Engineer: A proline set in a helix marks this site on a DUF721 domain-containing protein from Burkholderiales. The binder is a nanobody, numbered sequentially along its chain.

Target, possibly a single domain: MSPARSLSRTYSLEQAAGEAPALAALMDRARRSRHLLEQVLHRIPPGLRPQVQAGPLDDTQWCLLVSNPSAATKLRHLTPLLLQDLSQLDAQVTGIRIKIQSGGR

Starting nanobody: QVQLQESGGGLVQAGGSLRLSCAASGNTSRITYMGWYRQAPGKEREFVAGIEGDGTLYADSVKGRFTISRDNAKNTVYLQMNSLKPEDTAVYYCAALEDDYSKVYWGQGTQVTVSS

Folding the sequences together gives this model.
């Protein structure tokens, strides 16, 4: 059975190598999302900041994660300011989605 | 698309009142949030008041003095500004968001000047 396992492992290594560019792109987008949040953090009141996390970023849509519905409402009122700042920074973001993330569970 | 037009700005003495209006026109069917923002010379634009559905939110600096309201039939939001102070001097901007937060629209602004 060893040769069949060896071929299976070789195939798996080839699959892992094929996925490396996708993982790198995902990590790059995650870094960019966190960087964007840092750049606009001053718009977010200190009491709200712990409830907001950077979420997925695709080409022009940026997701921000909040811990509860009250935080989502407060962040929504700030969204026009966030988008204006991002436009002035040439961040290419044209929309923000706010999703409530269940804490811990 | 959606166009926003502010009106009602002007010069007023401290302690006075003004009422701002923001009329939305165009394809407004997806607009669910409207709000007021202001920018004083040399400062960043800041949130003043917002309304979505039955919910309102105010910046701490204007609570008790400013009231936001909306006339859905006219697609118009209002900002009643009472007990005005010199620090309220700014260009006031209206903004609107679509229902999924995917698009923001801004008005061109209206000047409010409060003299001491």
């Amino acid at each position: 059975m060893s040769p069949a396992r060896s071929l299976s492992r070789t195939y798996s290594l080839e699959q892992a190598a094929g996925e490396a560019p996708a993982l790198a792109a995902l990590m790059d987008r995650a870094r960019r999302s966190r960087h964007l949040l840092e750049q606009v953090l001053h718009r977010i009141p200190p009491g709200l900041r712990p409830q907001v996390q950077a979420g997925p970023l695709d080409d022009t849509q940026w997701c921000l994660l909040v811990s509860n519905p009250s935080a989502a409402t407060k962040l929504r009122h700030l969204t026009p300011l966030l988008l204006q700042d991002l436009s002035q920074l040439d961040a290419q973001v044209t929309g923000i989605r706010i999703k409530i993330q269940s804490g811990g569970r | 698309q959606v166009q926003l037009q502010e009106s009602g700005g002007g010069l007023v003495q401290a302690g006075g009142s003004l009422r701002l209006s923001c009329a939305a026109s165009g394809n407004t069917s997806r607009i669910t949030y409207m709000g007021w923002y202001r920018q004083a010379p040399g400062k960043e634009r800041e949130f003043v008041a917002g309304i979505e559905g039955d919910g309102t939110l105010y910046a701490d600096s204007v609570k008790g003095r400013f009231t936001i309201s909306r006339d859905n039939a006219k697609n118009t939001v209002y900002l009643q500004m009472n007990s005005l102070k010199p620090e309220d001097t700014a260009v006031y901007y209206c903004a609107a968001l679509e229902d999924d937060y995917s698009k923001v629209y801004w008005g061109q602004g209206t000047q409010v000047t409060v003299s001491s």

Analyst: That proline is the target's Pro80, with Arg76 and His77 a turn away. Every structure and outcome here is computed, and none has experimental support.

Engineer: Assume V104F is introduced in CDR3. Is binding predicted to drop?

Analyst: Yes, it's predicted to drop. Val104 rests against the target's Pro80 and Leu83, while phenylalanine keeps only Leu83. The ring probably fits poorly beside the proline.

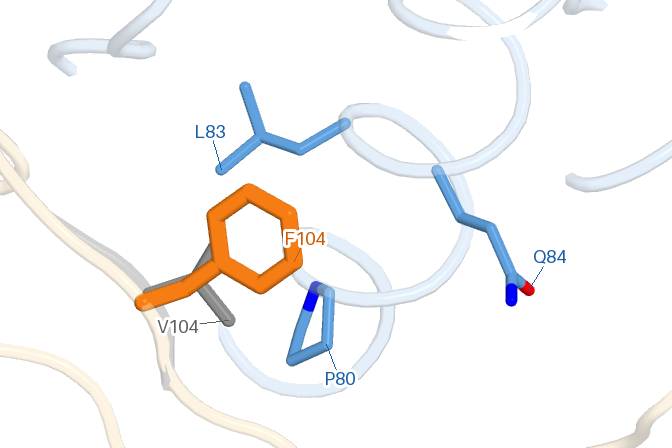
V104F beside target Pro80, Leu83 and Gln84, with the old side chain gray, the new one orange and target residues blue. Here and below, any dashes link polar atoms that lie close in one sampled model; some don't hold up in repeat predictions, and the text doesn't count them.

Engineer: Do L57Q in CDR2 and L97I in CDR3 make the association less stable?

Analyst: No, predicted stability is about the same. Gln57 keeps the target's His77 but loses Lys74, and Ile97 keeps Pro80 but loses Thr79. Neither substitution is retained.

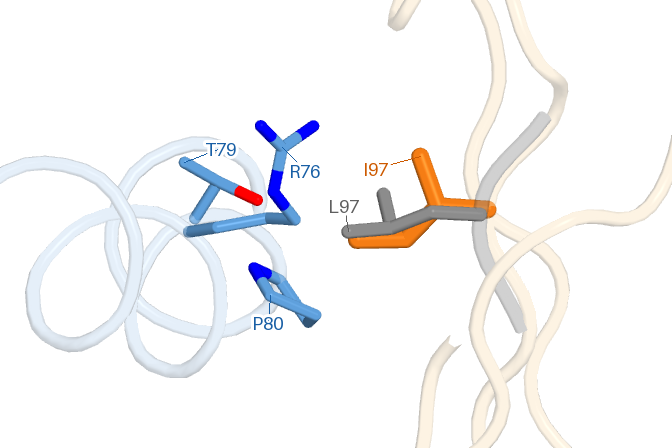
L97I with target Arg76, Thr79 and Pro80.

Engineer: What do Y33S in CDR1 and D100Y in CDR3 do to predicted binding?

Analyst: Improvement. Tyr33 lies against the target's His77, which serine hardly reaches. Asp100 grazes the target's Ile96 and Arg97, tyrosine only Arg97, and the binder's Val104 loses Leu83. These thinner contacts don't explain the gain, but the pair gives the best design so far.

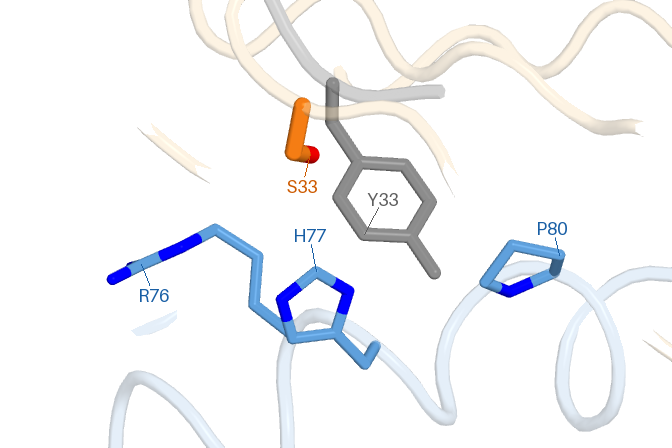
Y33S with target Arg76, His77 and Pro80.

Engineer: Suppose we add L57N and, in CDR3, D99S. Does predicted binding fall?

Analyst: Yes, it falls. Asn57 keeps leucine's contacts with the target's Lys74 and His77 and adds a hydrogen bond to His77. Position 99 has no lasting contact either way. The binder's Phe47 and Ile51 also gain contacts, so the reason for the decline is unclear.

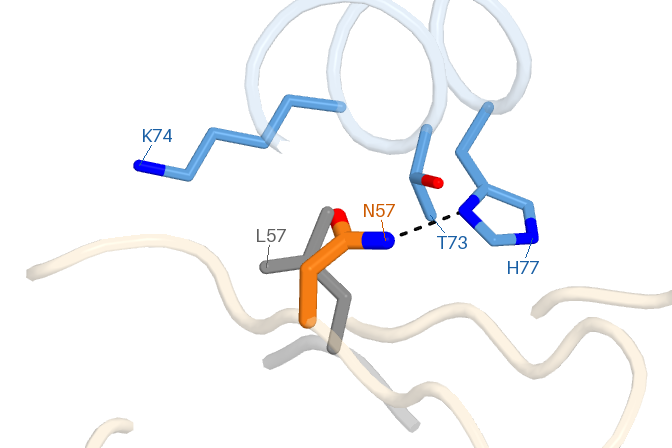
L57N with target Thr73, Lys74 and His77.

Engineer: Do G50V in CDR2 and V104I destabilize the complex?

Analyst: Yes, greatly, in the prediction. Gly50 normally skims the target's His77 and Val104 meets Pro80, but this variant has no reliable placement. Both substitutions add bulk, and either could be responsible.

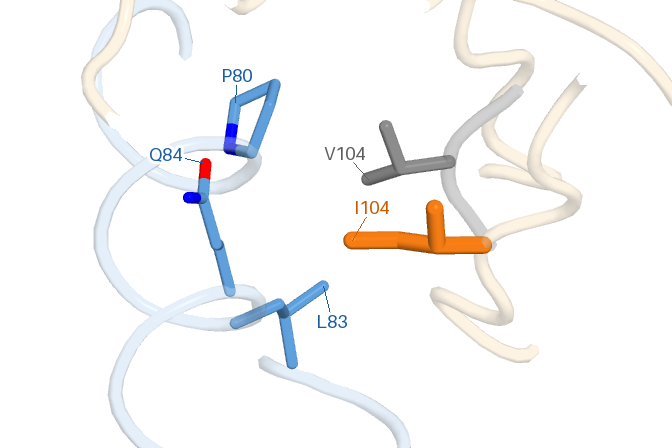
V104I with target Pro80, Leu83 and Gln84.

Engineer: How would you sum up the predicted effect of G50D alone?

Analyst: A steep decline. Aspartate forms a salt bridge with the target's Arg76, and the binder's Val104 regains Leu83, while Leu57 loses Lys74. Fitting a side chain where glycine sits so near His77 probably costs more than the charge pairing returns.

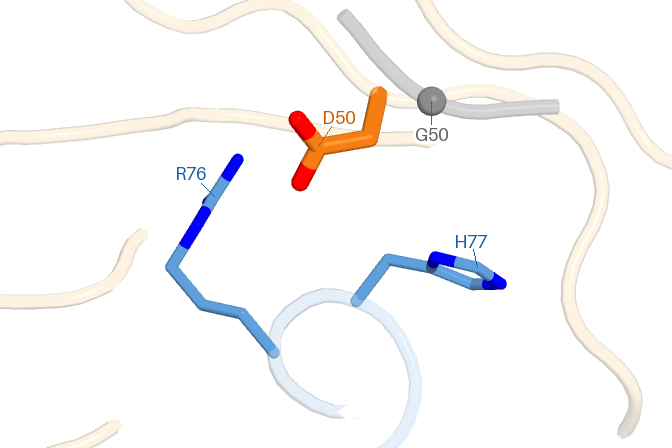
G50D with target Arg76 and His77.

Engineer: Assume G50Y comes with A95L in CDR3. Is binding expected to weaken?

Analyst: Yes, it's expected to weaken sharply. Small residues facing the target's His77 and Pro80 both become large, and no convincing pose emerges. Crowding is plausible at either position.

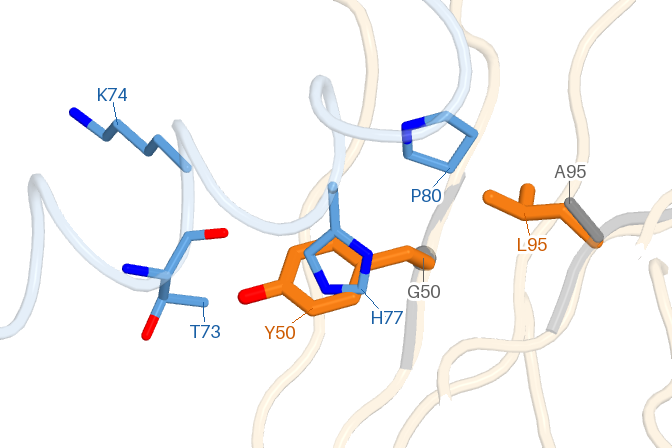
G50Y and A95L laid onto the earlier design's pose, with target Thr73, Lys74, His77 and Pro80.

Engineer: Do R30S and M34N in CDR1 loosen the association?

Analyst: No, it's predicted to become more stable, and both carry forward. Position 30 makes no sustained contact, and position 34 only brushes the target's His77, before and after. The binder's Glu44 even approaches the like-charged target Asp85. The contacts leave this gain unexplained.

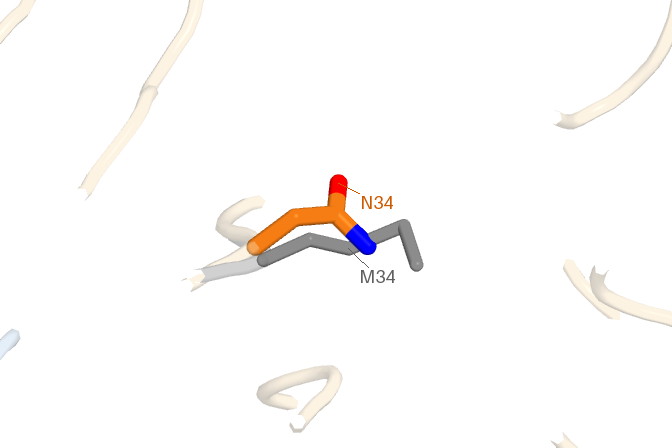
M34N, with no target residue close enough to be drawn.

Engineer: What is the short forecast for V104T?

Analyst: A large decline. Threonine still touches the target's Pro80, but the pose shifts. It resembles valine in shape, with a hydroxyl replacing a methyl, which suggests that this spot needs nonpolar character.

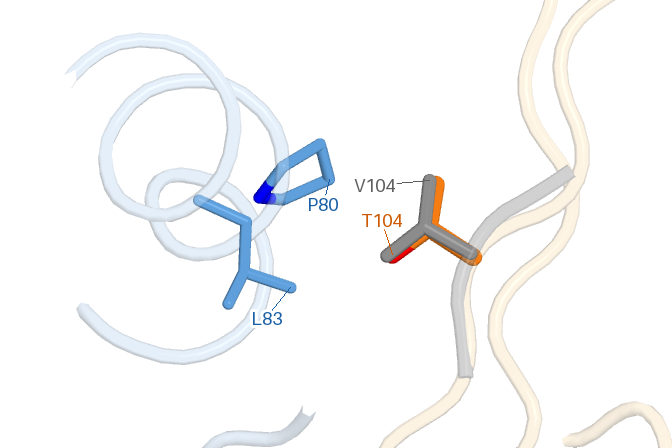
V104T with target Pro80 and Leu83.

Engineer: Say E52W and L57Q go into CDR2 together. Is binding predicted to drop?

Analyst: Yes, heavily. Tryptophan leans on the target's Thr73 and gives up Glu52's packing and salt bridge with Arg76. Gln57 keeps the target's Lys74 and hydrogen-bonds to His77. The lost charge pair is the likelier cause, though it isn't isolated.

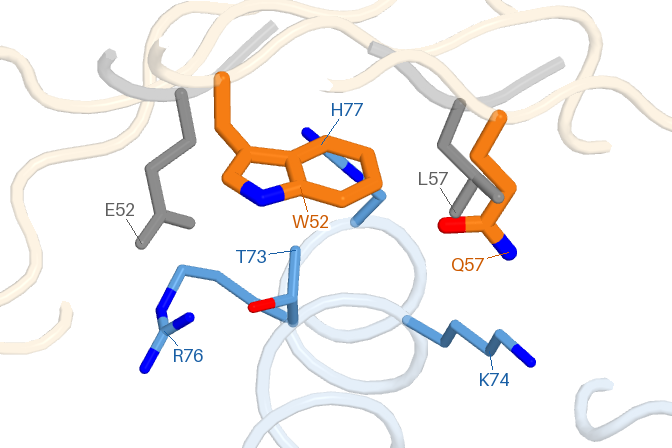
E52W and L57Q with target Thr73, Lys74, Arg76 and His77.

Engineer: On the best design so far, do L57Q and L97I reduce stability?

Analyst: No, predicted stability rises, and both are kept. Gln57 still meets the target's Lys74, and its amide offers His77 a hydrogen bond that leucine cannot. Ile97, like leucine, covers the target's Arg76 and Pro80. The binder's Ser33, Glu52 and Ala95 gain packing on Arg76, Thr73 and Pro80, respectively. This pair was neutral earlier, so its value apparently depends on the surrounding sequence.

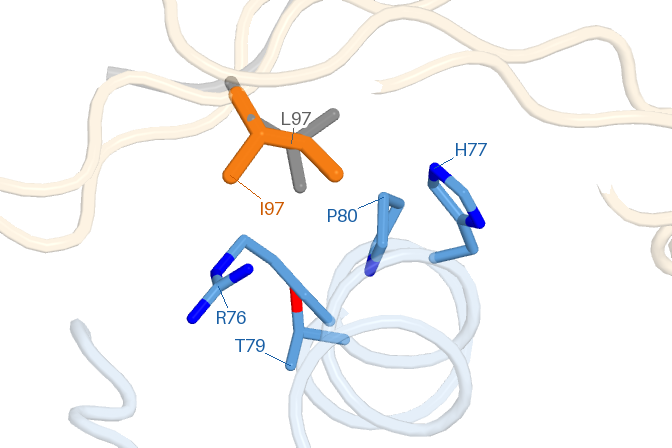
L97I with target Arg76, His77, Thr79 and Pro80.

Engineer: Describe the predicted consequence of S102T in CDR3.

Analyst: None. Both hydroxyl-bearing residues touch the target's Ile96 and hydrogen-bond to its backbone. Threonine trades the target's Gly95 for Thr79, and the binder's Ser33 loses Arg76. Serine stays.

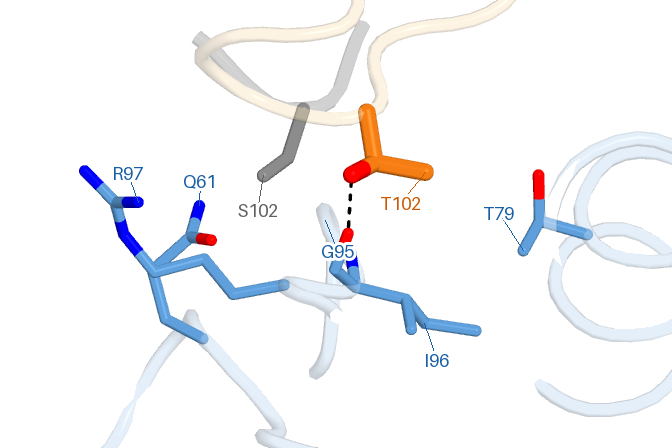
S102T with target Gln61, Thr79, Gly95, Ile96 and Arg97.

Engineer: Assume S102E instead. Does predicted binding drop?

Analyst: No, it stays about level, and serine again remains. Glutamate lies along the target's Ile96 and Arg97 without the hydrogen bond, and the binder's Ser33 loses Arg76. Serine's hydroxyl seems dispensable.

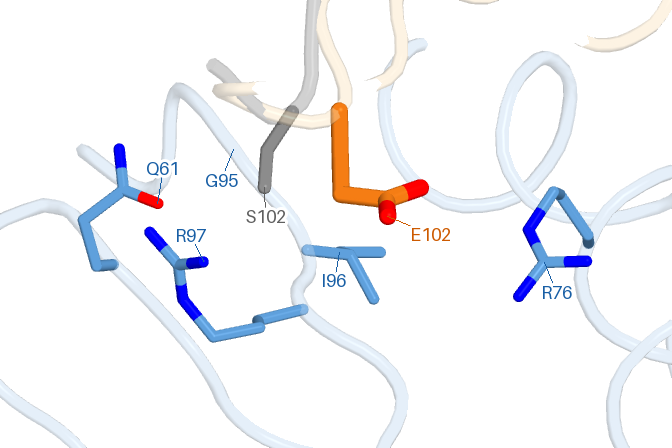
S102E with target Gln61, Arg76, Gly95, Ile96 and Arg97.

Engineer: Do A95M and D99Y make the association less stable?

Analyst: Yes, it's predicted to be far less stable, with no trustworthy pose. Ala95 sits against the target's Pro80, and Asp99 by now has a salt bridge to Arg76. Methionine may crowd the proline and tyrosine removes the charge, but their effects can't be separated.

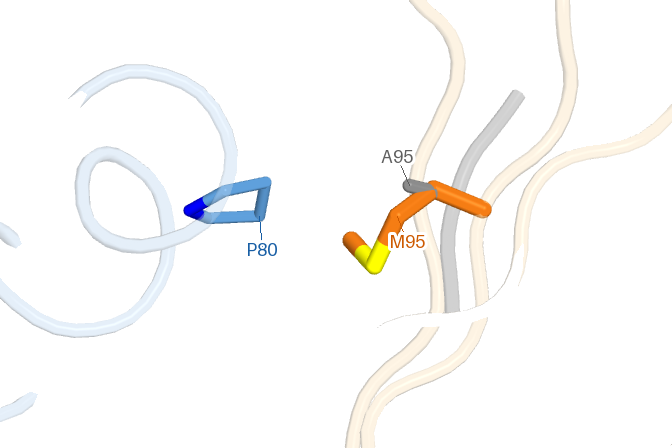
A95M with target Pro80.

Engineer: Briefly, what is the modelled effect of N34H with G50S?

Analyst: A severe decline. His34 loses asparagine's faint touch on the target's His77, while Ser50 presses on that ring. The binder's Ser33, Phe47 and Glu52 lose packing on Arg76, Leu78 and Thr73, respectively. Even serine may be too big at 50, although His34 could contribute.

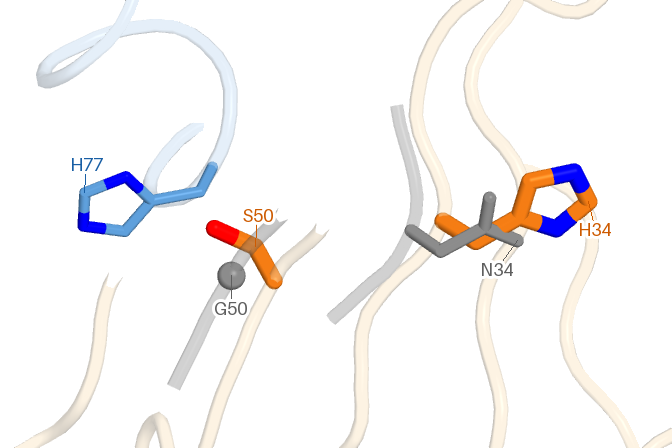
G50S and N34H with target His77.

Engineer: Suppose S102G is introduced. Is binding predicted to fall?

Analyst: No, it's predicted to rise, and glycine is kept. Serine's packing on the target's Gly95 and Ile96 disappears, and the hydrogen bond to Ile96 now runs backbone to backbone. The binder's Tyr101 gains contact with the target's Gln61. Glycine's flexibility may let CDR3 settle against the target strand.

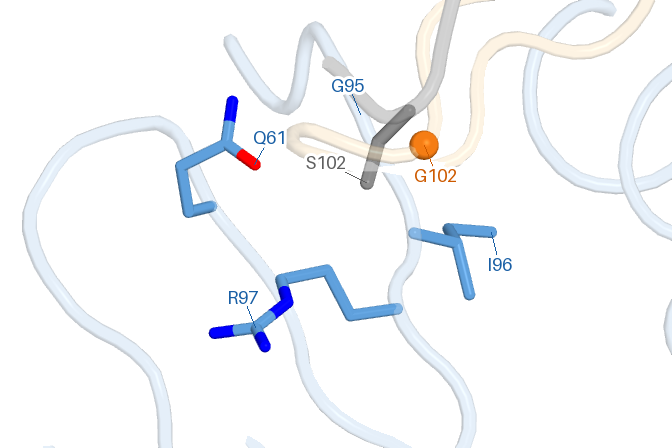
S102G with target Gln61, Gly95, Ile96 and Arg97.

Engineer: Which design is best overall?

Analyst: The one carrying R30S, Y33S, M34N, L57Q, L97I, D100Y and S102G. It is predicted to bind far better than the start, with a confidently modelled interface.

Final nanobody: QVQLQESGGGLVQAGGSLRLSCAASGNTSSITSNGWYRQAPGKEREFVAGIEGDGTQYADSVKGRFTISRDNAKNTVYLQMNSLKPEDTAVYYCAAIEDYYGKVYWGQGTQVTVSS

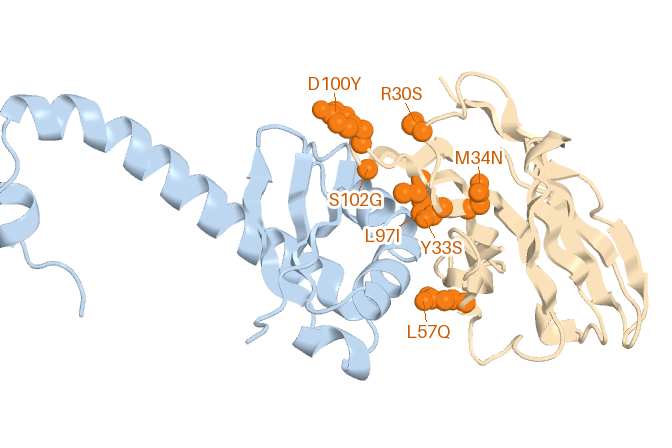
The final complex, with the target pale blue, the binder pale orange and side chains differing from the start as orange spheres.

Engineer: What does this target want from a binder?

Analyst: The predictions favor a close, largely nonpolar fit around its Pro80, supplied by the binder's Ala95, Ile97, Val104, Tyr37 and Trp106. Its Arg76 appears to suit an acidic partner, Glu52. Its His77 takes Phe47's ring and hydrogen bonds from Gln57 and the Ile51 backbone, with room left by Gly50.

At the edges, the target's Ile96 and Arg97 pair with the backbone of the binder's Gly102 and Tyr100. The framework's Glu44 and Arg45 hold the target's Arg43, though no variant probes them.

The predictions disfavor an aromatic or polar residue at binder position 104, and every variant with a side chain at 50 fares much worse. Enlarging Ala95 or removing the acids at 52 and 99 also looks risky, though that evidence comes only from paired substitutions.